# Fitting a nanobody to the helices of peptidyl-tRNA hydrolase

How does a protein grip a surface that is partly oily and partly charged? Nonpolar side chains gain from being covered, while polar ones pay for losing water unless they find a new partner. That was the problem posed by our target, peptidyl-tRNA hydrolase, at a mostly helical site where leucines and alanines lay among serines and charged residues.

The target sequence: MEDLQFKQALVVRLDLKMGRGKIAVQCSHAAVAAAEEARTGHYPWWKGWINEGQRKVALKVPTFGELAKLEKAARALRLPVYLVRDMGLTQVPPGSPTCLGIGPAPAASLDSLTGDLSLL

The starting nanobody: EVQLVESGGGTVQPGGSLRLSCEVSGTNFRIRGVGWDRQAPGKQRELVATIFDSGYTRYADSVKGRFAISRDKDKNTVYLEMNNLKPEDTAVYYCDVIWRDLVTKSLDQSWGQGTQVTVSS

Modelled complex:
């Protein structure tokens, strides 16, 4: 596992206080959508990740502001990225950002952006 | 905060070479990745090359094999060596730096004013 070349990061904002089931669904959405971005935008990363078993790490940030900074950075460096928005099953406004998927991409490249984040 | 100084642009003949530099300065920061983008008149801004602090590099298909991105960690400087230049490479080239503030731990972005590269006979 520690020798794998690729991974995907799933970053959850804590300030929405989502329950465990909602987090699981939001992260699943982020994983699929970000993986599709990689498949169409950088196939070798996606294929390598699939072949290695689709390693994922779940991470957290305290607020939307930190989630937005990560999204901007990932886009600037042309990493596969997808921001998930909740469509109204919680106490938050419909369309609120909930979770960010980044990658699959080379693990060291993801660590450049997410390596200092805490595990979920 | 960080400051960027871009240099190395200019006018060259087709087939020529240029070396762009992006020098990053400031206090309490660490570069996490650098992208070089370019924008020709009337065109959308496009990625040219990326280098991550891990050393991993990525290139646009249109420049692969002709351009090389590298980093001098001692000087916080990123270089784009451009070889076998073609008229289609004419554009303003921008250095786009992703950096970590070592005090606040925030991940931030800075980019330069751009440097003109012109390839003409």
């Amino acid at each position: 596992m520690e020798d794998l070349q690729f991974k995907q990061a799933l970053v959850v904002r804590l300030d929405l206080k989502m329950g465990r089931g909602k987090i699981a669904v939001q992260c699943s959405h982020a994983a699929v959508a970000a993986a599709e971005e990689a498949r169409t935008g950088h196939y070798p990363w996606w294929k390598g990740w699939i072949n290695e078993g689709q390693r994922k790490v779940a991470l957290k940030v305290p607020t939307f502001g930190e989630l937005a900074k990560l999204e901007k950075a990932a886009r600037a460096l042309r990493l596969p990225v997808y921001l998930v928005r909740d469509m109204g099953l919680t106490q938050v406004p419909p369309g609120s950002p909930t979770c960010l998927g980044i990658g699959p991409a080379p693990a060291a490249s993801l660590d450049s952006l997410t390596g200092d984040l805490s595990l979920l | 905060e960080v400051q960027l100084v871009e240099s190395g642009g200019g006018t060259v003949q087709p087939g020529g070479s240029l070396r762009l530099s992006c020098e990053v300065s400031g206090t309490n920061f660490r570069i996490r990745g650098v992208g070089w983008d370019r924008q020709a008149p009337g065109k959308q801004r496009e990625l040219v090359a990326t280098i991550f602090d891990s050393g991993y590099t990525r290139y646009a298909d249109s420049v692969k094999g002709r351009f090389a991105i590298s980093r001098d960690k001692d000087k916080n400087t990123v270089y784009l060596e451009m070889n076998n230049l073609k008229p289609e490479d004419t554009a303003v080239y921008y250095c786009d730096v992703i950096w970590r503030d070592l005090v606040t731990k925030s991940l931030d972005q800075s980019w330069g004013q751009g440097t003109q590269v012109t390839v003409s006979s």

Every structure and outcome here came from computational prediction, with nothing measured at the bench. A script chose the mutations, and each candidate was compared with the parent sequence, meaning the best design up to that point. Numbering ran sequentially along each chain, without an antibody scheme.

At the start, the binder's Phe52, Ile98 and Leu107 covered a nonpolar patch that included target Ala73, Leu77 and Leu113. Binder Arg32 and Arg100 formed salt bridges with target Asp116, while binder Asp37 and Asp108 paired with target Arg78 and Lys69, respectively.

## 1. Y56R and D108Q

We began with Y56R and D108Q, which were predicted to be severely damaging. In the parent sequence, binder Tyr56 had hydrogen-bonded to target Trp45 and rested against it and Pro106, while Asp108 supplied its salt bridge. The candidate could not be placed reliably on the target. Losing both a ring and a charge pair was a plausible cause.

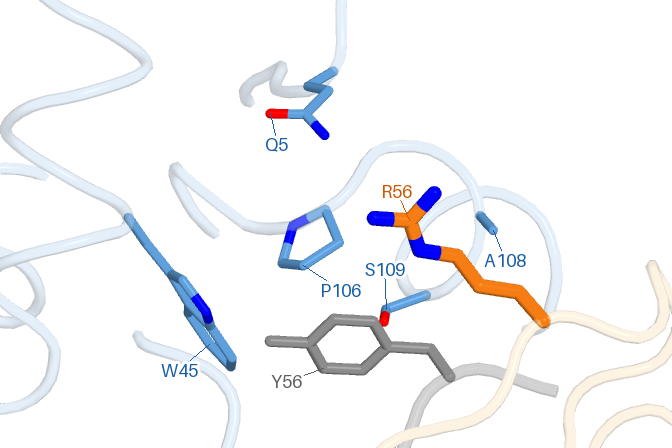
Y56R near target Trp45 and Pro106, with the old side chain gray, the new one orange and target residues blue. Here and below, any dashes link polar atoms that lie close in one sampled model; some don't hold up in repeat predictions, and the text doesn't count them.

## 2. N28I and Q109L

With N28I and Q109L, predicted binding was weaker. Binder position 28 made no lasting contact either way. Leu109 settled against target Ala76, which glutamine had only grazed, but binder Leu107 lost its contact with target Ala73. That trade may have been unfavorable, though either mutation could have been responsible.

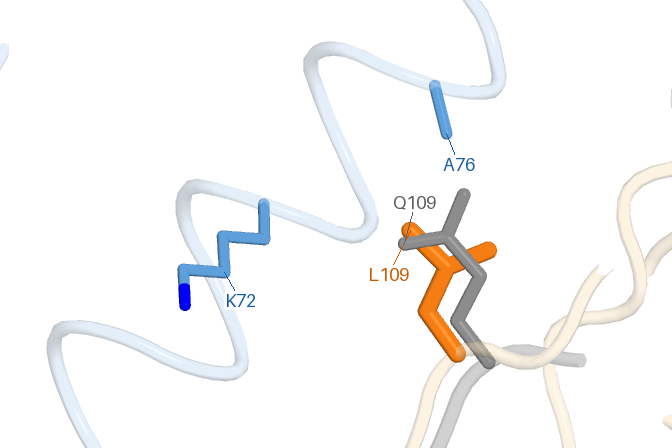
Q109L beside target Lys72 and Ala76.

## 3. G33S, Y56T, R58K and I98R

The candidate carrying G33S, Y56T, R58K and I98R was predicted to bind far more weakly. No trustworthy arrangement of the complex emerged, leaving only the old contacts as clues. Binder Tyr56 and Arg58 had both leaned on target Trp45, and binder Ile98 on target Ala73 and Leu77. Putting a charge over that nonpolar pair may have been costly, but it was one change among four.

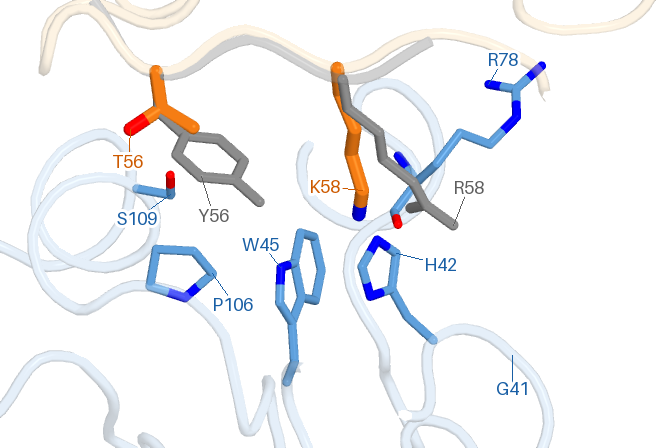
R58K and Y56T, laid onto the parent's pose, near target His42, Trp45 and Arg78.

## 4. F52Y

On its own, F52Y was predicted to weaken binding. The ring, in the binder's CDR2 loop, kept its packing and added a hydrogen bond to the backbone of target Leu77. However, binder Arg32 lost its salt bridge to target Asp116, and binder Asp53 its hydrogen bond to target Ser112. Accommodating one hydroxyl apparently cost more elsewhere than it earned locally.

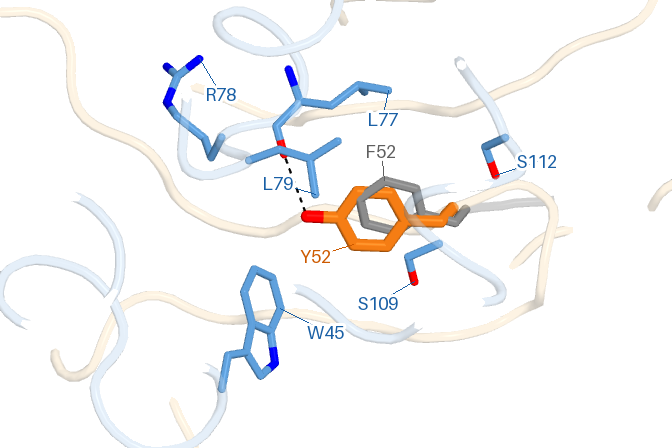
F52Y among target Leu77, Leu79, Ser109 and Ser112.

## 5. R32K, V34M, S54N and D108E

Together, R32K, V34M, S54N and D108E were predicted to strengthen binding, and all four entered the parent sequence. In CDR1, Lys32 preserved the salt bridge to target Asp116, while Met34 made no stable contact. Binder Asn54 replaced packing against target Ala108 with a hydrogen bond to its backbone. In CDR3, the longer Glu108 both paired with target Lys69 and lay against it. Extra reach with the charges conserved may have helped, although no mutation was tested alone.

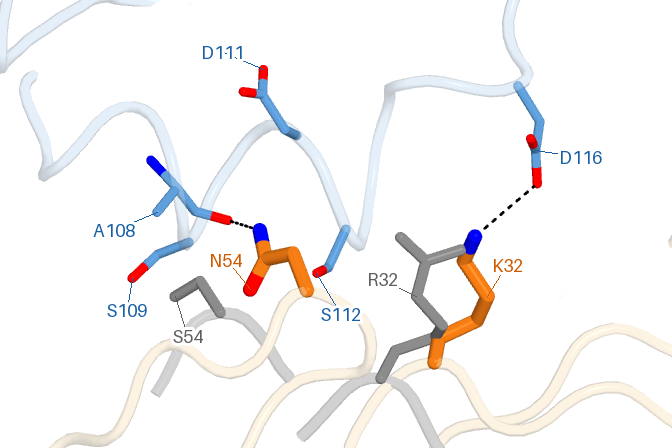
R32K and S54N near target Ala108, Ser112 and Asp116.

## 6. Q109H

The single mutation Q109H was predicted to be advantageous and was carried forward. Glutamine had skimmed target Lys72, Ala73 and Ala76, whereas histidine packed against Ala76. Leucine had reached that alanine too in candidate 2, so contact alone was no guarantee. Perhaps a flat, polar ring suited the spot because it left neighboring contacts intact.

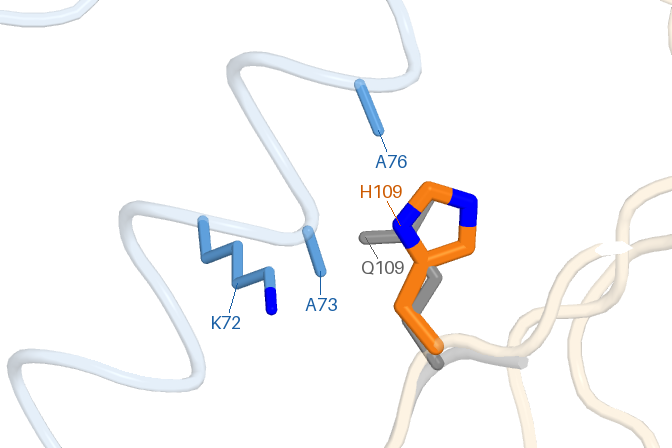
Q109H beside target Lys72, Ala73 and Ala76.

## 7. K105G

K105G left predicted binding about the same and was not kept. This CDR3 lysine had only brushed target Glu66, and glycine made no persistent contact. Opposite charges can look attractive on paper, but this pair seemed to contribute little.

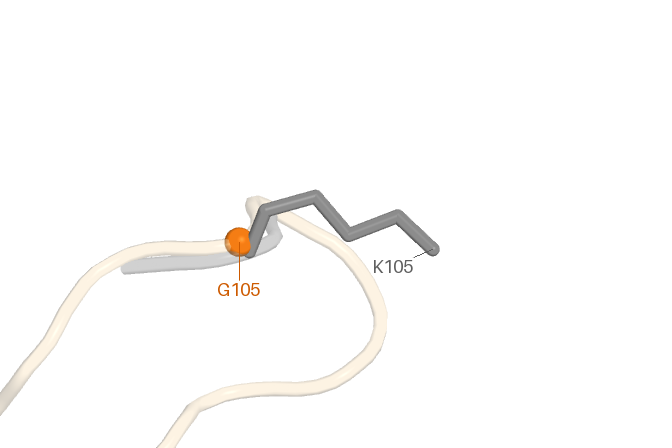
K105G, with no target residue close enough to be drawn.

## 8. F52Y and S106N

F52Y returned with S106N, and the pair was predicted to be tolerated, with no gain to displace the parent sequence. Binder Tyr52 retained the ring's packing and this time hydrogen-bonded to target Ser109. Binder Asn106 touched target Lys69 but lacked serine's hydrogen bond to it. Gains and losses may have canceled, or the revised parent may have accommodated tyrosine more easily.

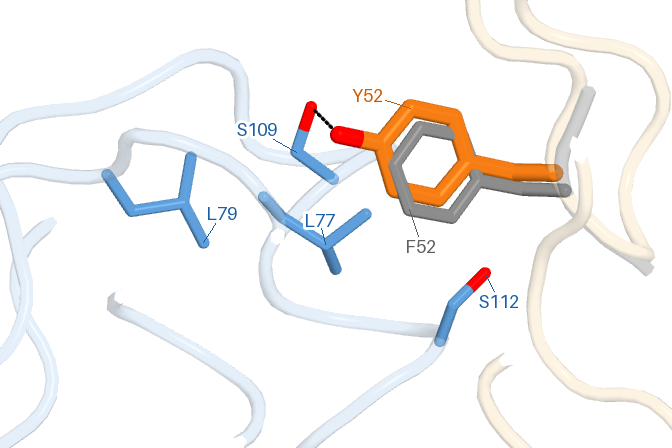
F52Y near target Leu77, Ser109 and Ser112.

## 9. G33A and R58L

With G33A and R58L, the nanobody was predicted to bind more tightly, and it became the parent sequence. Binder Leu58 stayed against target Trp45 while giving up arginine's hydrogen bond to the target's Leu77 backbone. Binder Ala33 just reached that leucine. Elsewhere, binder Lys32 gained backbone-mediated hydrogen bonds with target Ser112, and binder Tyr56 met target Ser109.

Leucine can cover a ring without burying a charge, and alanine restricts a backbone more than glycine does. Either effect could have contributed.

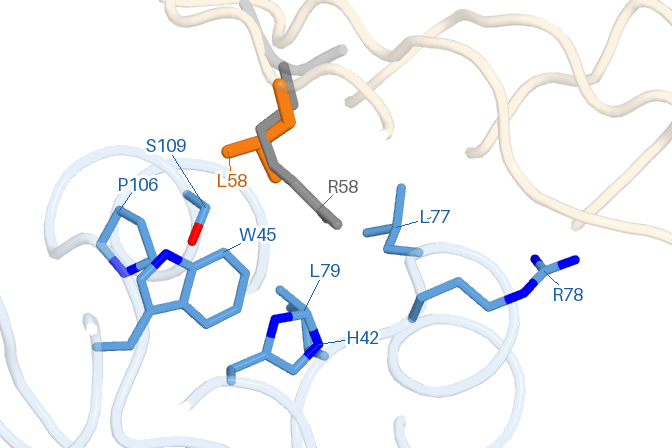
R58L near target Trp45, Leu77 and Arg78.

## 10. I98M, R100K, L107Y and H109V

Four CDR3 mutations, I98M, R100K, L107Y and H109V, were predicted to be damaging. Met98 kept isoleucine's partners, Lys100 kept the salt bridge, and Val109 covered target Ala73 and Ala76. Binder Tyr107 left target Ala73 but hydrogen-bonded to Asp116 and the Leu113 backbone. Although binder Tyr56 slipped off target Ser109, the contacts did not clearly explain the decline.

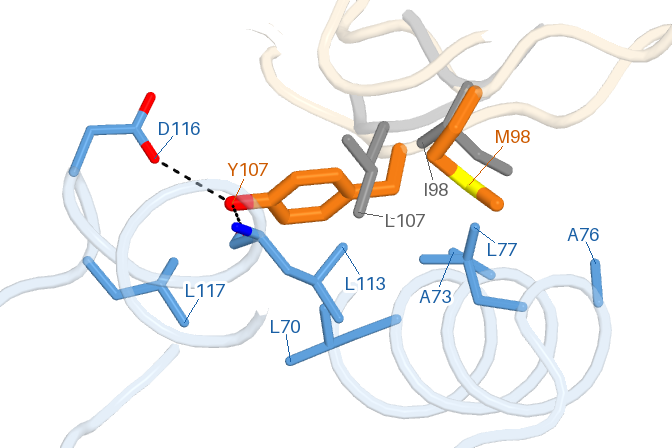
L107Y and I98M among target Leu70, Ala73, Leu77, Leu113 and Asp116.

## 11. F52T and I98V

Predicted binding was much weaker after F52T and I98V. Binder Phe52 had spanned target Leu77, Ser109 and Ser112, but threonine reached only Ser112. Binder Leu47 also lost target Leu77, and binder Lys32 lost its hydrogen bonds. Because Val98 retained isoleucine's partners, the missing ring was the likelier cause, though the two effects were not separated.

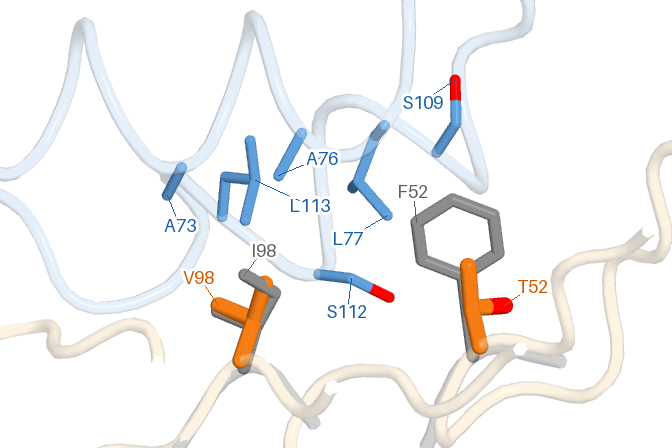
I98V and F52T near target Ala73, Leu77 and Ser112.

## 12. K32L, A33V, F52Y and W99Y

The combination of K32L, A33V, F52Y and W99Y was predicted to be roughly neutral, so the parent sequence stood. Binder Leu32 lost the hydrogen bonds to target Ser112, and CDR3 lost some packing against target Ala73 and Ala76. In possible compensation, binder Val33 pressed against target Leu77 and binder Tyr52 hydrogen-bonded to target Ser109. Binder position 99 had no regular partner before or after.

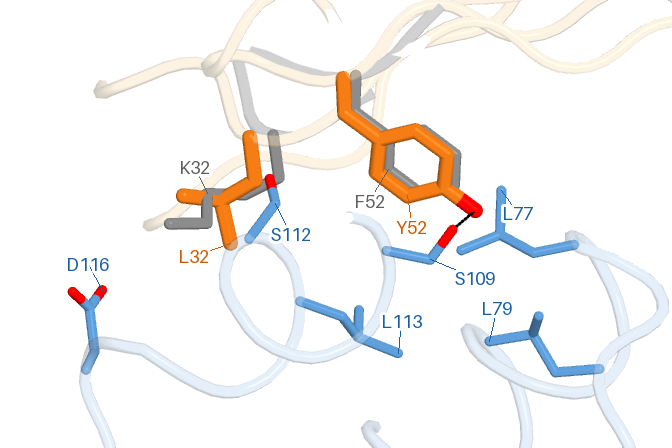
F52Y and K32L near target Leu77, Ser109, Ser112 and Leu113.

## 13. K32L and L58I

K32L and L58I made little difference to predicted binding and were not adopted. Binder Leu32 still hydrogen-bonded to target Ser112 through its own backbone, and its side chain found target Leu113. Binder Ile58 covered target Trp45 as leucine had. A bond made by the main chain can survive a new side chain, which may explain this tolerance.

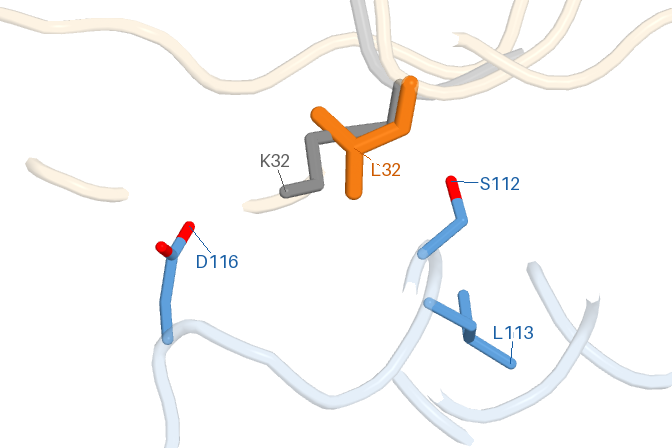
K32L beside target Ser112, Leu113 and Asp116.

## 14. K32S, T50A, N54L and E108D

Introducing K32S, T50A, N54L and E108D was predicted to weaken binding. Binder Leu54 lay against target Ala108 and Asp111 but forfeited the hydrogen bond to the Ala108 backbone. Binder Asp108 kept its salt bridge to target Lys69 without glutamate's packing. Binder Ser32 retained part of the bonding to target Ser112, and binder Ala50 remained marginal. Two contacts acquired in candidate 5 had thus disappeared, a possible reason for the setback.

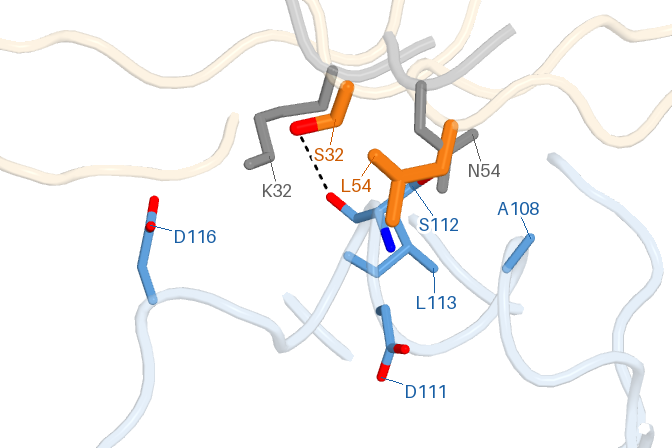
N54L and K32S near target Ala108, Asp111 and Ser112.

## 15. D53S and L58I

D53S with L58I was predicted to be tolerated, about matching the parent sequence without replacing it. Binder Ser53 maintained hydrogen bonding to target Ser112, and binder Ile58 again rested on target Trp45. The negative charge at position 53 therefore appeared dispensable when a neutral residue could serve the same partner.

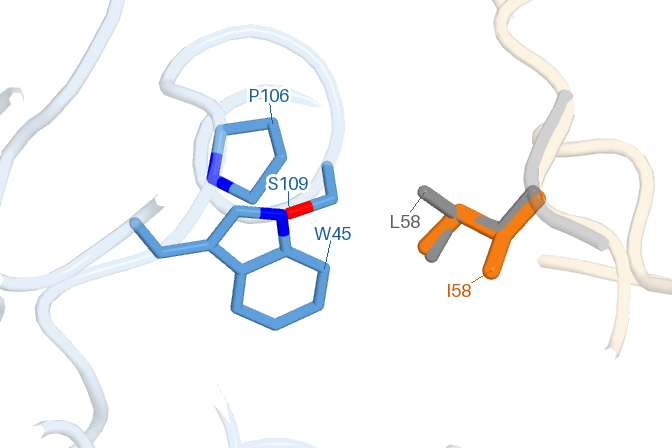
L58I near target Trp45, Pro106 and Ser109.

## 16. A33F and H109I

A33F and H109I were predicted to weaken binding sharply. Binder Phe33 reached target Leu77 and Leu113, while binder position 109 shifted from target Ala76 to Lys72. Meanwhile, the backbone of binder Lys32 lost its bond to target Ser112, and binder Leu107 left target Ala73. The bulky ring may have crowded the interface, although isoleucine could have shared the blame.

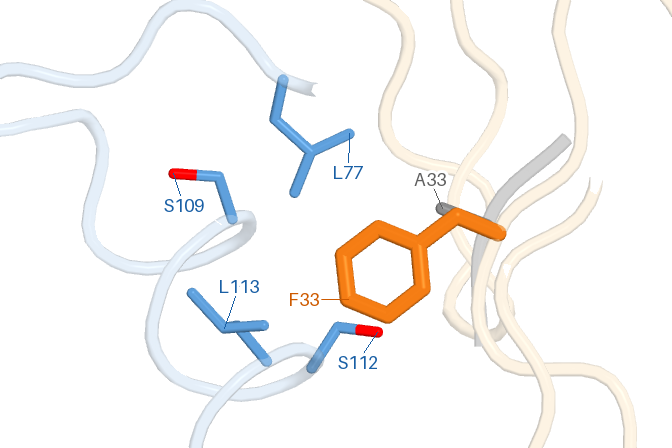
A33F among target Leu77, Ser112 and Leu113.

## 17. N54H, Y56R, I98T and L107I

With N54H, Y56R, I98T and L107I, predicted binding was far weaker. Binder His54 lost the bond to target Ala108, and binder Arg56 kept only target Pro106 among tyrosine's partners. Binder Thr98 scarcely reached target Ala73 and Leu77, although binder Ile107 preserved leucine's contacts. Thinner packing in two loops at once probably contributed.

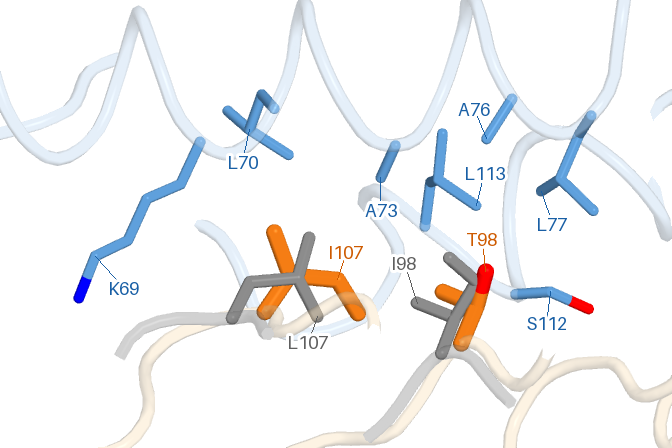
L107I and I98T near target Leu70, Ala73 and Leu77.

## What this target wanted from a binder

The best design was candidate 9, predicted to bind far more tightly than the start. It carried R32K, G33A, V34M, S54N, R58L, D108E and Q109H.

Its sequence: EVQLVESGGGTVQPGGSLRLSCEVSGTNFRIKAMGWDRQAPGKQRELVATIFDNGYTLYADSVKGRFAISRDKDKNTVYLEMNNLKPEDTAVYYCDVIWRDLVTKSLEHSWGQGTQVTVSS

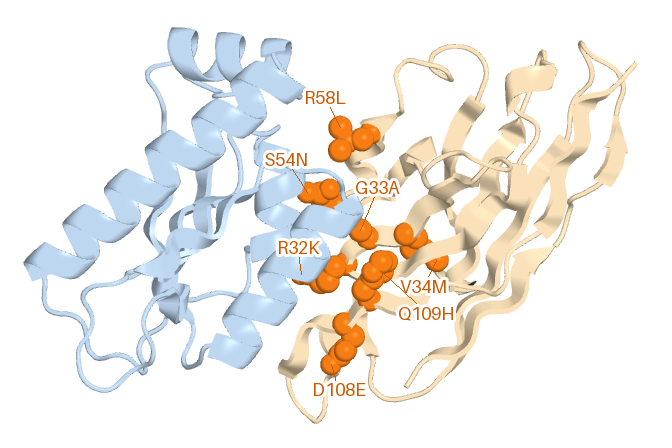
The final complex, with the target pale blue, the binder pale orange and side chains that differ from the start as orange spheres.

The predictions favored a well-covered nonpolar center. On the binder, that meant an aromatic ring at 52 over target Leu77, Ile98 over target Ala73 and Leu77, and Leu107 over target Leu70 and Ala73. Alongside them, binder Tyr56 lay against target Pro106, leucine or isoleucine at 58 covered target Trp45, and framework Leu47 added packing. Binder His109, against target Ala76, was the only improvement isolated to one mutation.

Around that center, the favored design matched polar partners. Binder Glu108 paired with target Lys69, binder Asp37 with target Arg78, and binder Arg30 and Arg100 with target Asp116, although positions 30 and 37 were never varied. Binder Asn54 hydrogen-bonded to the target's Ala108 backbone, while binder positions 32 and 53 engaged target Ser112 and accepted some substitution.

The warnings came from combined mutations, so each remained an inference. The predictions disfavored removing the binder's rings at 52 and 56, putting a polar or charged residue at 98, and placing a large ring at 33. They favored close nonpolar packing that left the surrounding hydrogen bonds and salt bridges within reach.